Side chains at the interface between a minibinder and MoaC

The starting design was an 82-residue minibinder that laid two helices and their connecting loop against cyclic pyranopterin monophosphate synthase MoaC. All structures and binding effects here were predicted rather than measured, and they may be mistaken.

Target sequence: MPSFSHLNADGNPSMVDVGAKAATRRTARARTVVALGPDIMQHLSGSDINTKKGPVFQTAIIAGTMAAKRTDDLIPLCHSLGLDNCQITITTDGADAIVDCLVSTEGKTGVEMEALVGASVAALTIYDMCKAFSHDIVIKETKLMEKTGGKRDFRRDV

Starting binder sequence: GRRVRITMFYRPKDPNAELTARDEYYLEKLLRKLKEIKETYEEVGGSVSPEDFGRVVEGVAREYAKQMEVEIRIDMEVREVN

Predicted complex (target, then binder):
Amino acid sequence: MPSFSHLNADGNPSMVDVGAKAATRRTARARTVVALGPDIMQHLSGSDINTKKGPVFQTAIIAGTMAAKRTDDLIPLCHSLGLDNCQITITTDGADAIVDCLVSTEGKTGVEMEALVGASVAALTIYDMCKAFSHDIVIKETKLMEKTGGKRDFRRDV
Amino acid sequence: GRRVRITMFYRPKDPNAELTARDEYYLEKLLRKLKEIKETYEEVGGSVSPEDFGRVVEGVAREYAKQMEVEIRIDMEVREVN
């Protein structure tokens, strides 16, 4: 006859999962800077560059968002978290495009890799769509700018 | 959020031709790509307006069409859902 050891009034076991971390709101923001140069920047109209292939920045936003969602397919040690939000913004500063990728989720691990991948793939999409105009495009740096909700928050101003 | 329906119409550029294996391969790849793109937009498309999203979809379809001897037309409907 099997014995029951720790039933409460509801019949639930009394043992609790010790060491389990509570899920928290996790955020991360990454930035990539793409030097486009003046030949490409002359095609800027309003807030985007329009080409025969379509709108550059809007396409990059979609591509980067897809990539952030698929980070676990690309980075072997990452596993899927399901993102609650992914917001990519692209602005210009001189002849540079500045890509910011902000992601958030509820979870037990951070989302800094999702932010970094999103920013990076958006930058690669900008490169791809603009490369007919110039061979001088440089993806300069990709940096983690901020993360919250883990053991320690992190913030970089520059 | 948003719900998106994308319908792809296609026909050979030469009315006397049939689809080749290459045409079929790229049509299938395009359909899979458009499905992923629409699902991304529905879930986390953020600040991309429906008009801009339509232009993104048209650009992707146009680039795939270069690999084929097929004329492609995209119809897209975007509906806001409460």

On the binder's first helix, Ile37 and Thr40 met target Met66, Thr40 and Val44 met Thr65, and Val44 also reached Cys86. Binder Glu36 and Glu43 formed salt bridges with target Arg70 and Lys69, respectively. Val48, in the binder's loop, rested against target Ile61 and Ile62. From the second helix, Asp52, Phe53 and Val56 covered target Gln58, Thr59 and Ile62, while Arg55, Arg62 and Glu63 reached target Asn50, Lys52, Lys53 and Pro55. Each step changed the binder and was compared with the parent sequence, the best design up to that point.

The first step combined T40S and V56L, and the predicted verdict was a severely impaired binder. Binder Thr40 had lain against target Thr65 and Met66, and Val56 against Gln58 and Thr59. Serine lacks threonine's methyl group, and leucine is longer than valine and branches farther out. Either could have spoiled a close fit, but the variant had no reliable placement to inspect.

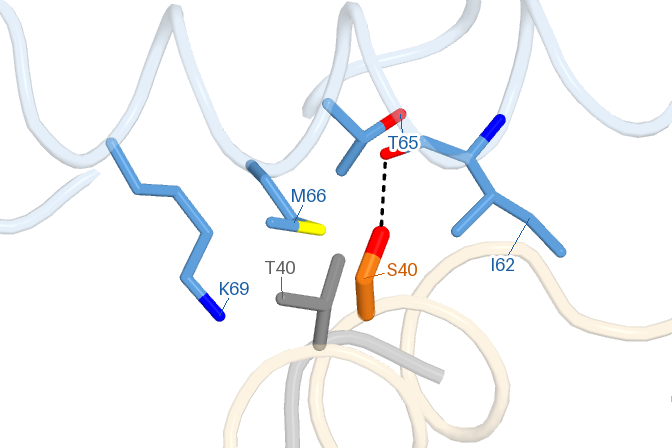
T40S is shown with target Ile62, Thr65, Met66 and Lys69, with the old side chain gray, the new one orange and target residues blue. The close-ups each come from a single predicted structure, whose polar contacts are dashed; the text goes by what most predictions agree on, which may be fewer bonds.

Modeling suggested that, upon V44T and V56T, the binder lost much of its affinity. Both valines had supplied nonpolar contacts, Val44 to target Thr65 and Cys86, and Val56 to Gln58 and Thr59. Threonine has nearly valine's shape but trades a methyl for a hydroxyl, which is costly to bury without a partner. That explanation remained an inference, since the complex could not be modeled with confidence.

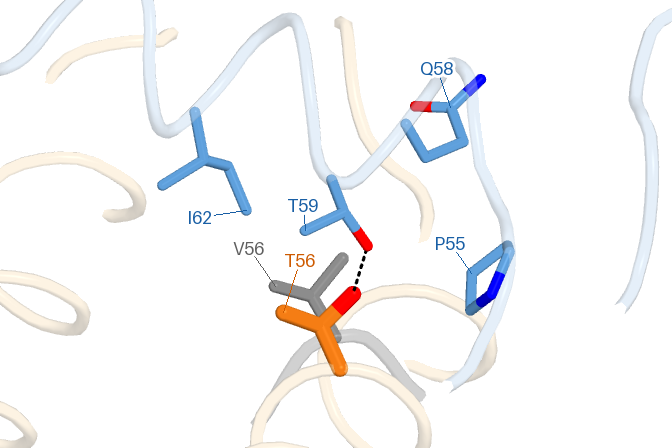
V56T is shown with target Pro55, Gln58, Thr59 and Ile62.

D52T with E63D likely made a poorer binder than the parent sequence. Binder Thr52 kept the aspartate's contact with target Gln58, added a hydrogen bond to it and reached Pro55. Asp63, shorter than glutamate, lost hold of target Lys53. The binder also shifted, making new hydrogen bonds through Ser49 and Arg55 but giving up packing at Phe53, Arg55 and Val56. The added bonds apparently did not repay those losses.

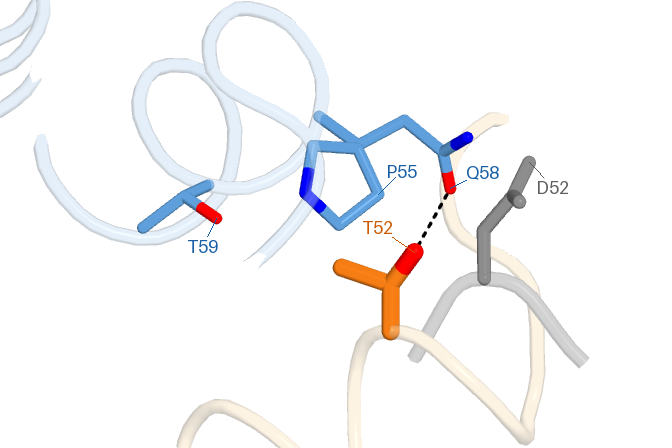
D52T is shown with target Pro55, Gln58 and Thr59.

With T40W and V48H, association with the target seemed to deteriorate sharply. Tryptophan put a large double ring where binder Thr40 had fitted against target Thr65 and Met66. Histidine put a polar ring where Val48 had met the nonpolar Ile61 and Ile62. Crowding and mismatched polarity were both plausible, although no dependable binding arrangement emerged to distinguish them.

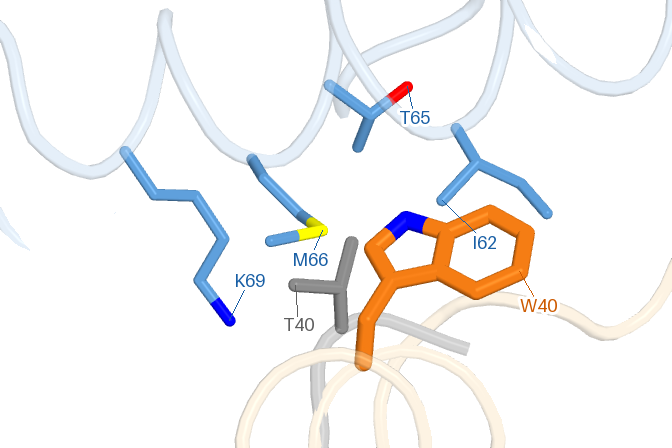
T40W is shown with target Ile62, Thr65, Met66 and Lys69.

Predicted binding strength for the Y41R and V56L variant was far below that of the parent sequence. Binder position 41, on the first helix, only grazed target Ile62 with either side chain. Leu56 kept target Thr59 but lost Gln58. Other contacts rearranged, with binder Thr40 gaining Ile62, for example, and Arg55 losing Pro55. Leucine at 56 had now appeared in two large setbacks, which cast suspicion on it without isolating its effect.

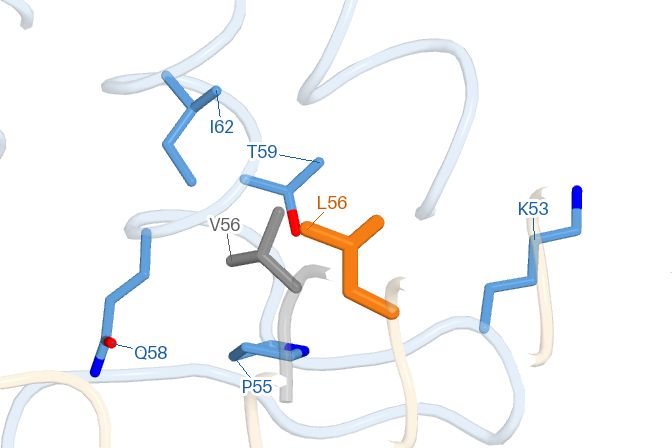
V56L is shown with target Lys53, Pro55, Gln58, Thr59 and Ile62.

For D52K with E63W, the computed verdict was an impaired binder. Binder Lys52 still lay against target Gln58, whereas Trp63 did not maintain the glutamate's contact with Lys53. Val44 picked up target Asn85. Both substitutions removed a negative charge near a stretch of target bearing Lys52 and Lys53, so a poorer charge match may have contributed.

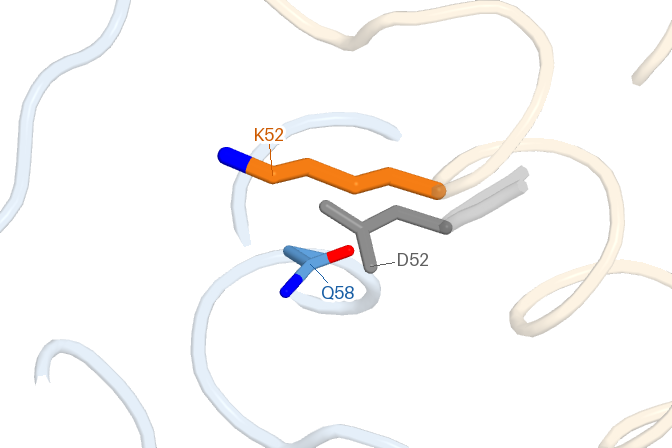
D52K is shown with target Gln58.

The model indicated that A17K and V56I lowered affinity. Binder position 17, in a loop, had no lasting contact before or after. Ile56 retained target Gln58 and Thr59 and added Pro55, and Thr40 gained target Ile62, but Phe53 lost it. Even one extra carbon may have disturbed neighboring packing, though an indirect effect of Lys17 could not be excluded.

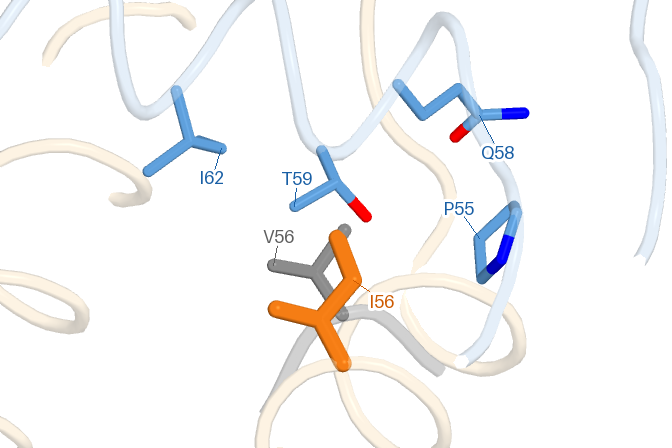
V56I is shown with target Pro55, Gln58, Thr59 and Ile62.

R55M together with E63W likely gave a much poorer binder than the parent sequence. Binder Arg55 had hydrogen-bonded to target Asn50 and leaned on Pro55, while Glu63 had met Lys53. Both long, charged side chains became largely nonpolar ones. No trustworthy placement was found, so the contacts could not explain the size of the drop.

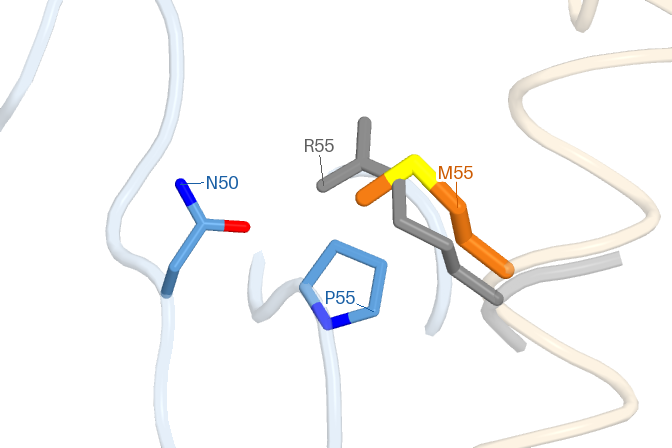
R55M is shown with target Asn50 and Pro55.

With V44T and R55K, the modeled association weakened. Where binder Val44 had sat firmly against target Thr65 and Cys86, threonine only brushed them, along with Lys69 and Asn85. Lys55 kept Pro55 but lost the hydrogen bond to Asn50. The looser contact at 44 agreed with the earlier suggestion that this site preferred a nonpolar side chain.

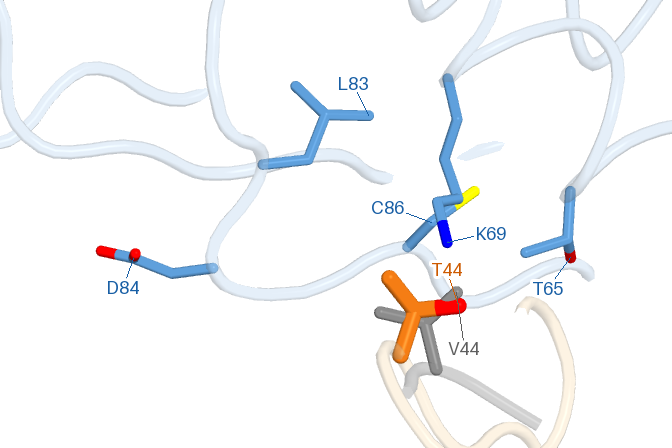
V44T is shown with target Thr65, Lys69, Leu83, Asp84 and Cys86.

Expected binding strength for E36K with E39R was lower than for the parent sequence. Binder Glu36 had touched target Met66 and paired with Arg70, whereas Lys36 placed a positive charge beside that arginine. Arg39, also on the first helix, lost the glutamate's faint contact with target Lys69. Although Val56 gained Pro55, turning attraction into repulsion offered a natural explanation.

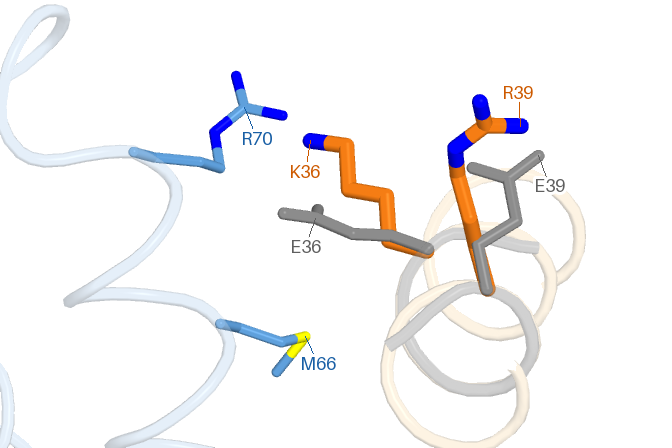
E36K and E39R are shown with target Met66 and Arg70.

The predicted verdict on E39M with D52N was weaker binding. Binder Met39 made no sustained contact. Asn52, like threonine earlier, hydrogen-bonded to target Gln58 and reached Pro55, and again the binder moved. Thr40, Val48 and Val56 found new contacts, but Val56 lost Gln58 and Glu63 lost Lys53. A new hydrogen bond evidently did not guarantee a better overall fit.

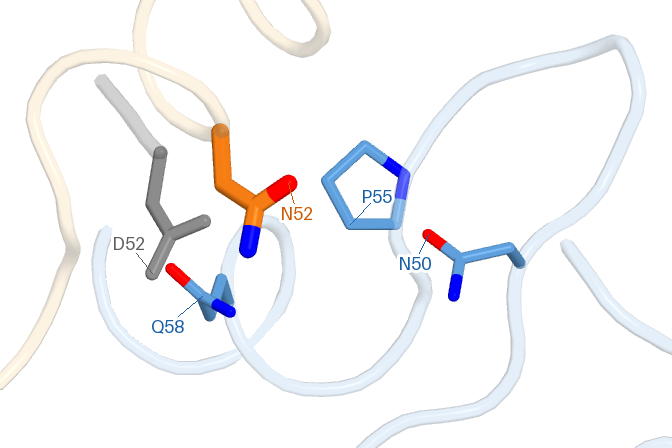
D52N is shown with target Asn50, Pro55 and Gln58.

Modeling suggested that V48E and R55N cost the binder a great deal of affinity. Binder Glu48 abandoned valine's contacts with target Ile61 and Ile62 and merely skimmed Gln58. Asn55 kept Pro55 without bonding to Asn50. Elsewhere, Ile37 gained Ile62 and Glu36 lost its packing against Arg70. A carboxylate suits a pair of isoleucines poorly, making position 48 a plausible source of the loss.

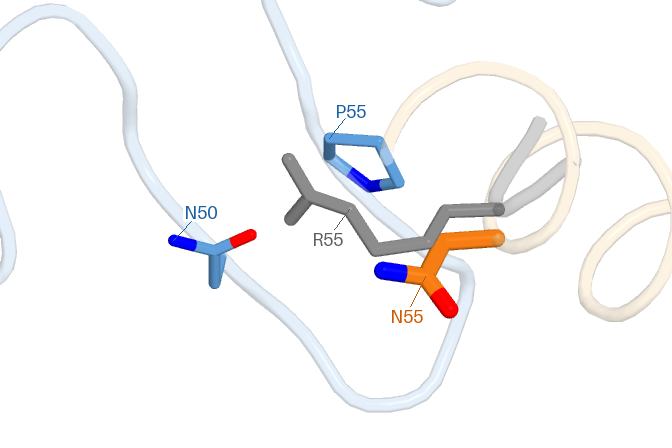
R55N is shown with target Asn50 and Pro55.

V44F with S47N likely made a better binder, and this variant became the parent sequence. Binder Phe44 retained target Thr65 and Cys86 and extended to Lys69, Leu83, Asp84 and Asn85, spanning the target's helix and a neighboring strand. The ring seemed to fill space that valine had left unused. In the binder's loop, Ser47 had made no stable contact, but Asn47 hydrogen-bonded to the backbone of target Ile88. Val56 also gained Pro55. Either substitution could have contributed.

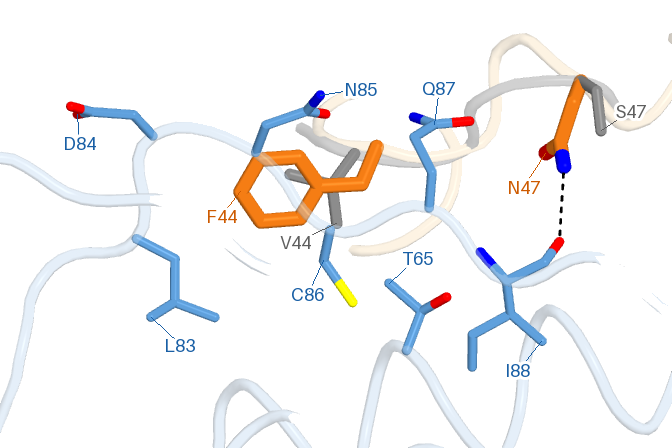
V44F and S47N are shown with target Thr65, Leu83, Asp84, Asn85, Cys86, Gln87 and Ile88.

With R55E and R62K, the predicted association held, and the parent sequence was kept. Binder Glu55 still touched target Pro55 but lacked arginine's hydrogen bond to Asn50. Lys62 only grazed target Lys52, whose backbone Arg62 had bonded, and Val56 lost Pro55. Both hydrogen bonds thus appeared dispensable in this setting, a caution against blaming earlier losses on the removal of Arg55.

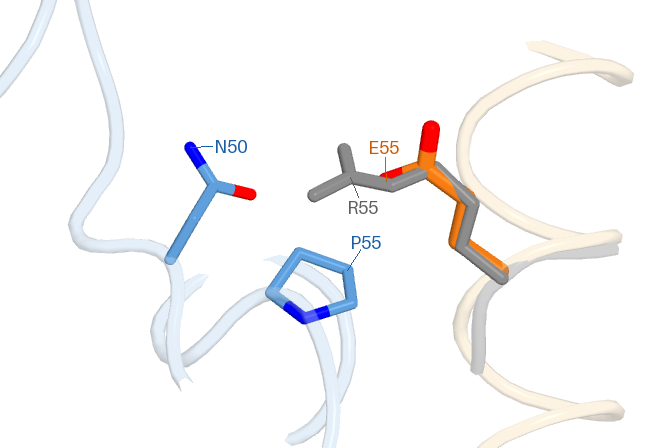
R55E is shown with target Asn50 and Pro55.

Computed binding strength for L31E with K33M was higher than for the parent sequence, so both substitutions were carried forward. Neither position, on the binder's first helix, had been in steady contact with the target, and Glu31 remained out of contact. Met33, however, settled against target Met66, and Ile37 gained Ile62. A flexible, nonpolar methionine plausibly extended the hydrophobic patch, though its effect was not separated from that of Glu31.

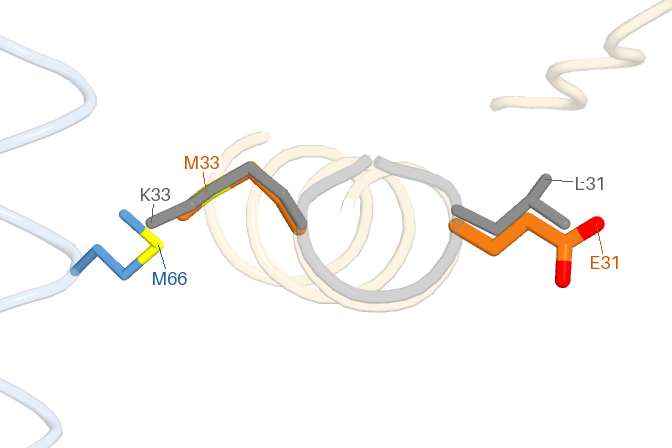
K33M and L31E are shown with target Met66.

For E36I with E43Y, the modeled verdict was a greatly impaired binder. Binder Glu36 and Glu43 had formed the salt bridges to target Arg70 and Lys69, and neither isoleucine nor tyrosine could supply a matching charge. The variant could not be positioned reliably. As with the earlier charge reversal at 36, the result suggested that this basic part of the target favored acidic partners.

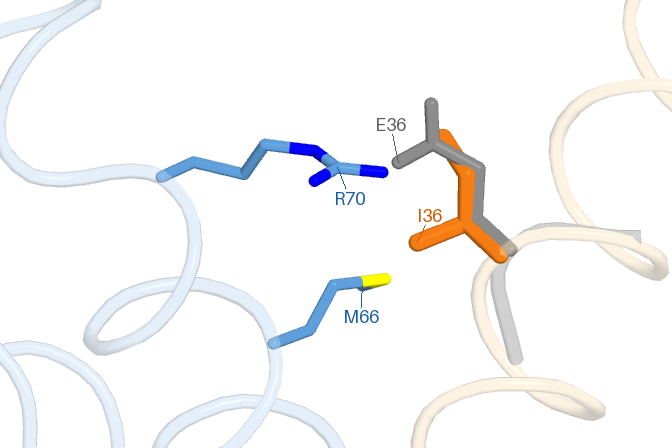
E36I is shown with target Met66 and Arg70, with the variant laid onto the earlier design's pose.

Modeling suggested that, upon E28R and N47S, the binder roughly retained its affinity, and the parent sequence stood. Binder position 28, on the first helix, had no persistent contact either way. Ser47 lost the hydrogen bond to target Ile88 and only lightly touched Gln58, Ile61 and Ile88, while Val48 regained Ile62. Reverting position 47 at little apparent cost pointed to Phe44 as the likelier source of the earlier gain.

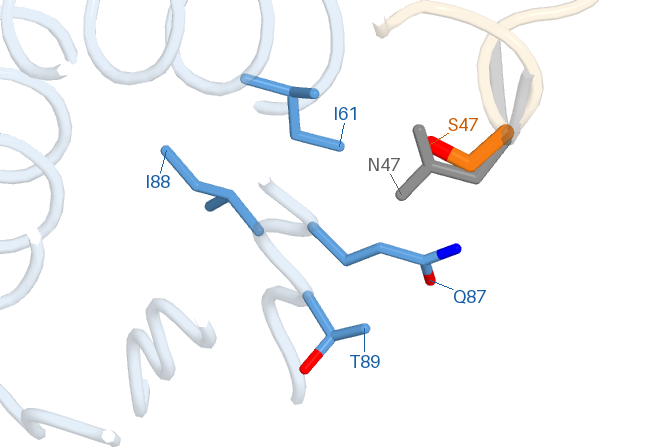
N47S is shown with target Ile61, Gln87, Ile88 and Thr89.

I37R with E63D likely produced a far poorer binder than the parent sequence. Binder Arg37 still reached target Ile62 and Met66, but it brought a charge onto a hydrophobic surface, and neighboring Met33 lost Met66. The shorter Asp63 scarcely reached target Lys53. E63D had accompanied a smaller loss before, so Arg37 may have added to the damage, although the two comparisons differed in other ways.

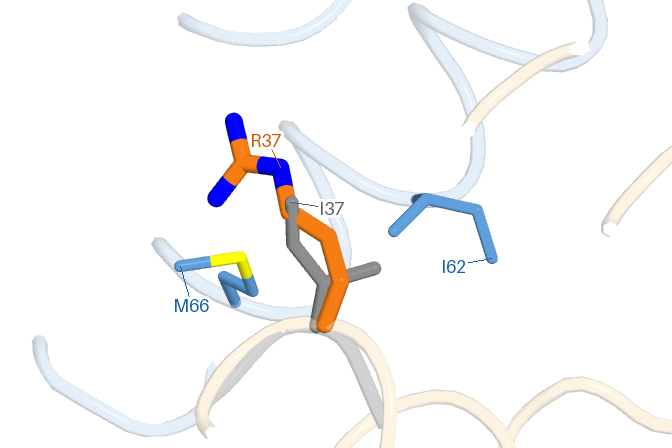
I37R is shown with target Ile62 and Met66.

The best design overall carried L31E, K33M, V44F and S47N. It was predicted to bind far better than the starting design, and its interface was modeled with confidence.

Final binder sequence: GRRVRITMFYRPKDPNAELTARDEYYLEKLERMLKEIKETYEEFGGNVSPEDFGRVVEGVAREYAKQMEVEIRIDMEVREVN

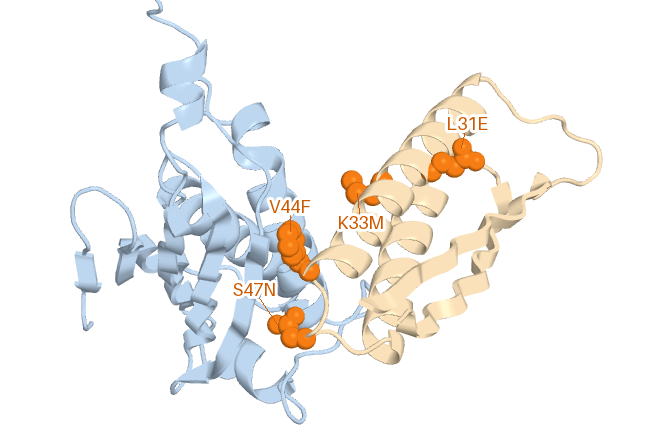
The whole final complex is shown with the target pale blue, the binder pale orange and the side chains that differ from the start as orange spheres.

Because substitutions came in pairs, preferences at single positions remained inferences. The predictions favored nonpolar cover for the target helix bearing Ile61, Ile62, Thr65 and Met66, supplied by binder Met33, Ile37, Val48 and Phe53, with a compact threonine at 40. They favored a large aromatic ring at 44, between that helix and the strand around target Cys86, but a small valine at 56, against Pro55, Gln58 and Thr59. Glutamates at binder 36 and 43 suited target Arg70 and Lys69, and keeping Asp52 and Glu63 was preferred to every alternative tried. The side-chain hydrogen bonds from 47, 55 and 62 seemed more negotiable.

The changes to avoid, by these predictions, were charged or polar replacements at binder 37, 44 and 48, resizing at 40 or 56, and a positive charge facing target Arg70. The favored binder widened its nonpolar contact where the target had room, while preserving the close fit and charge pairing around it.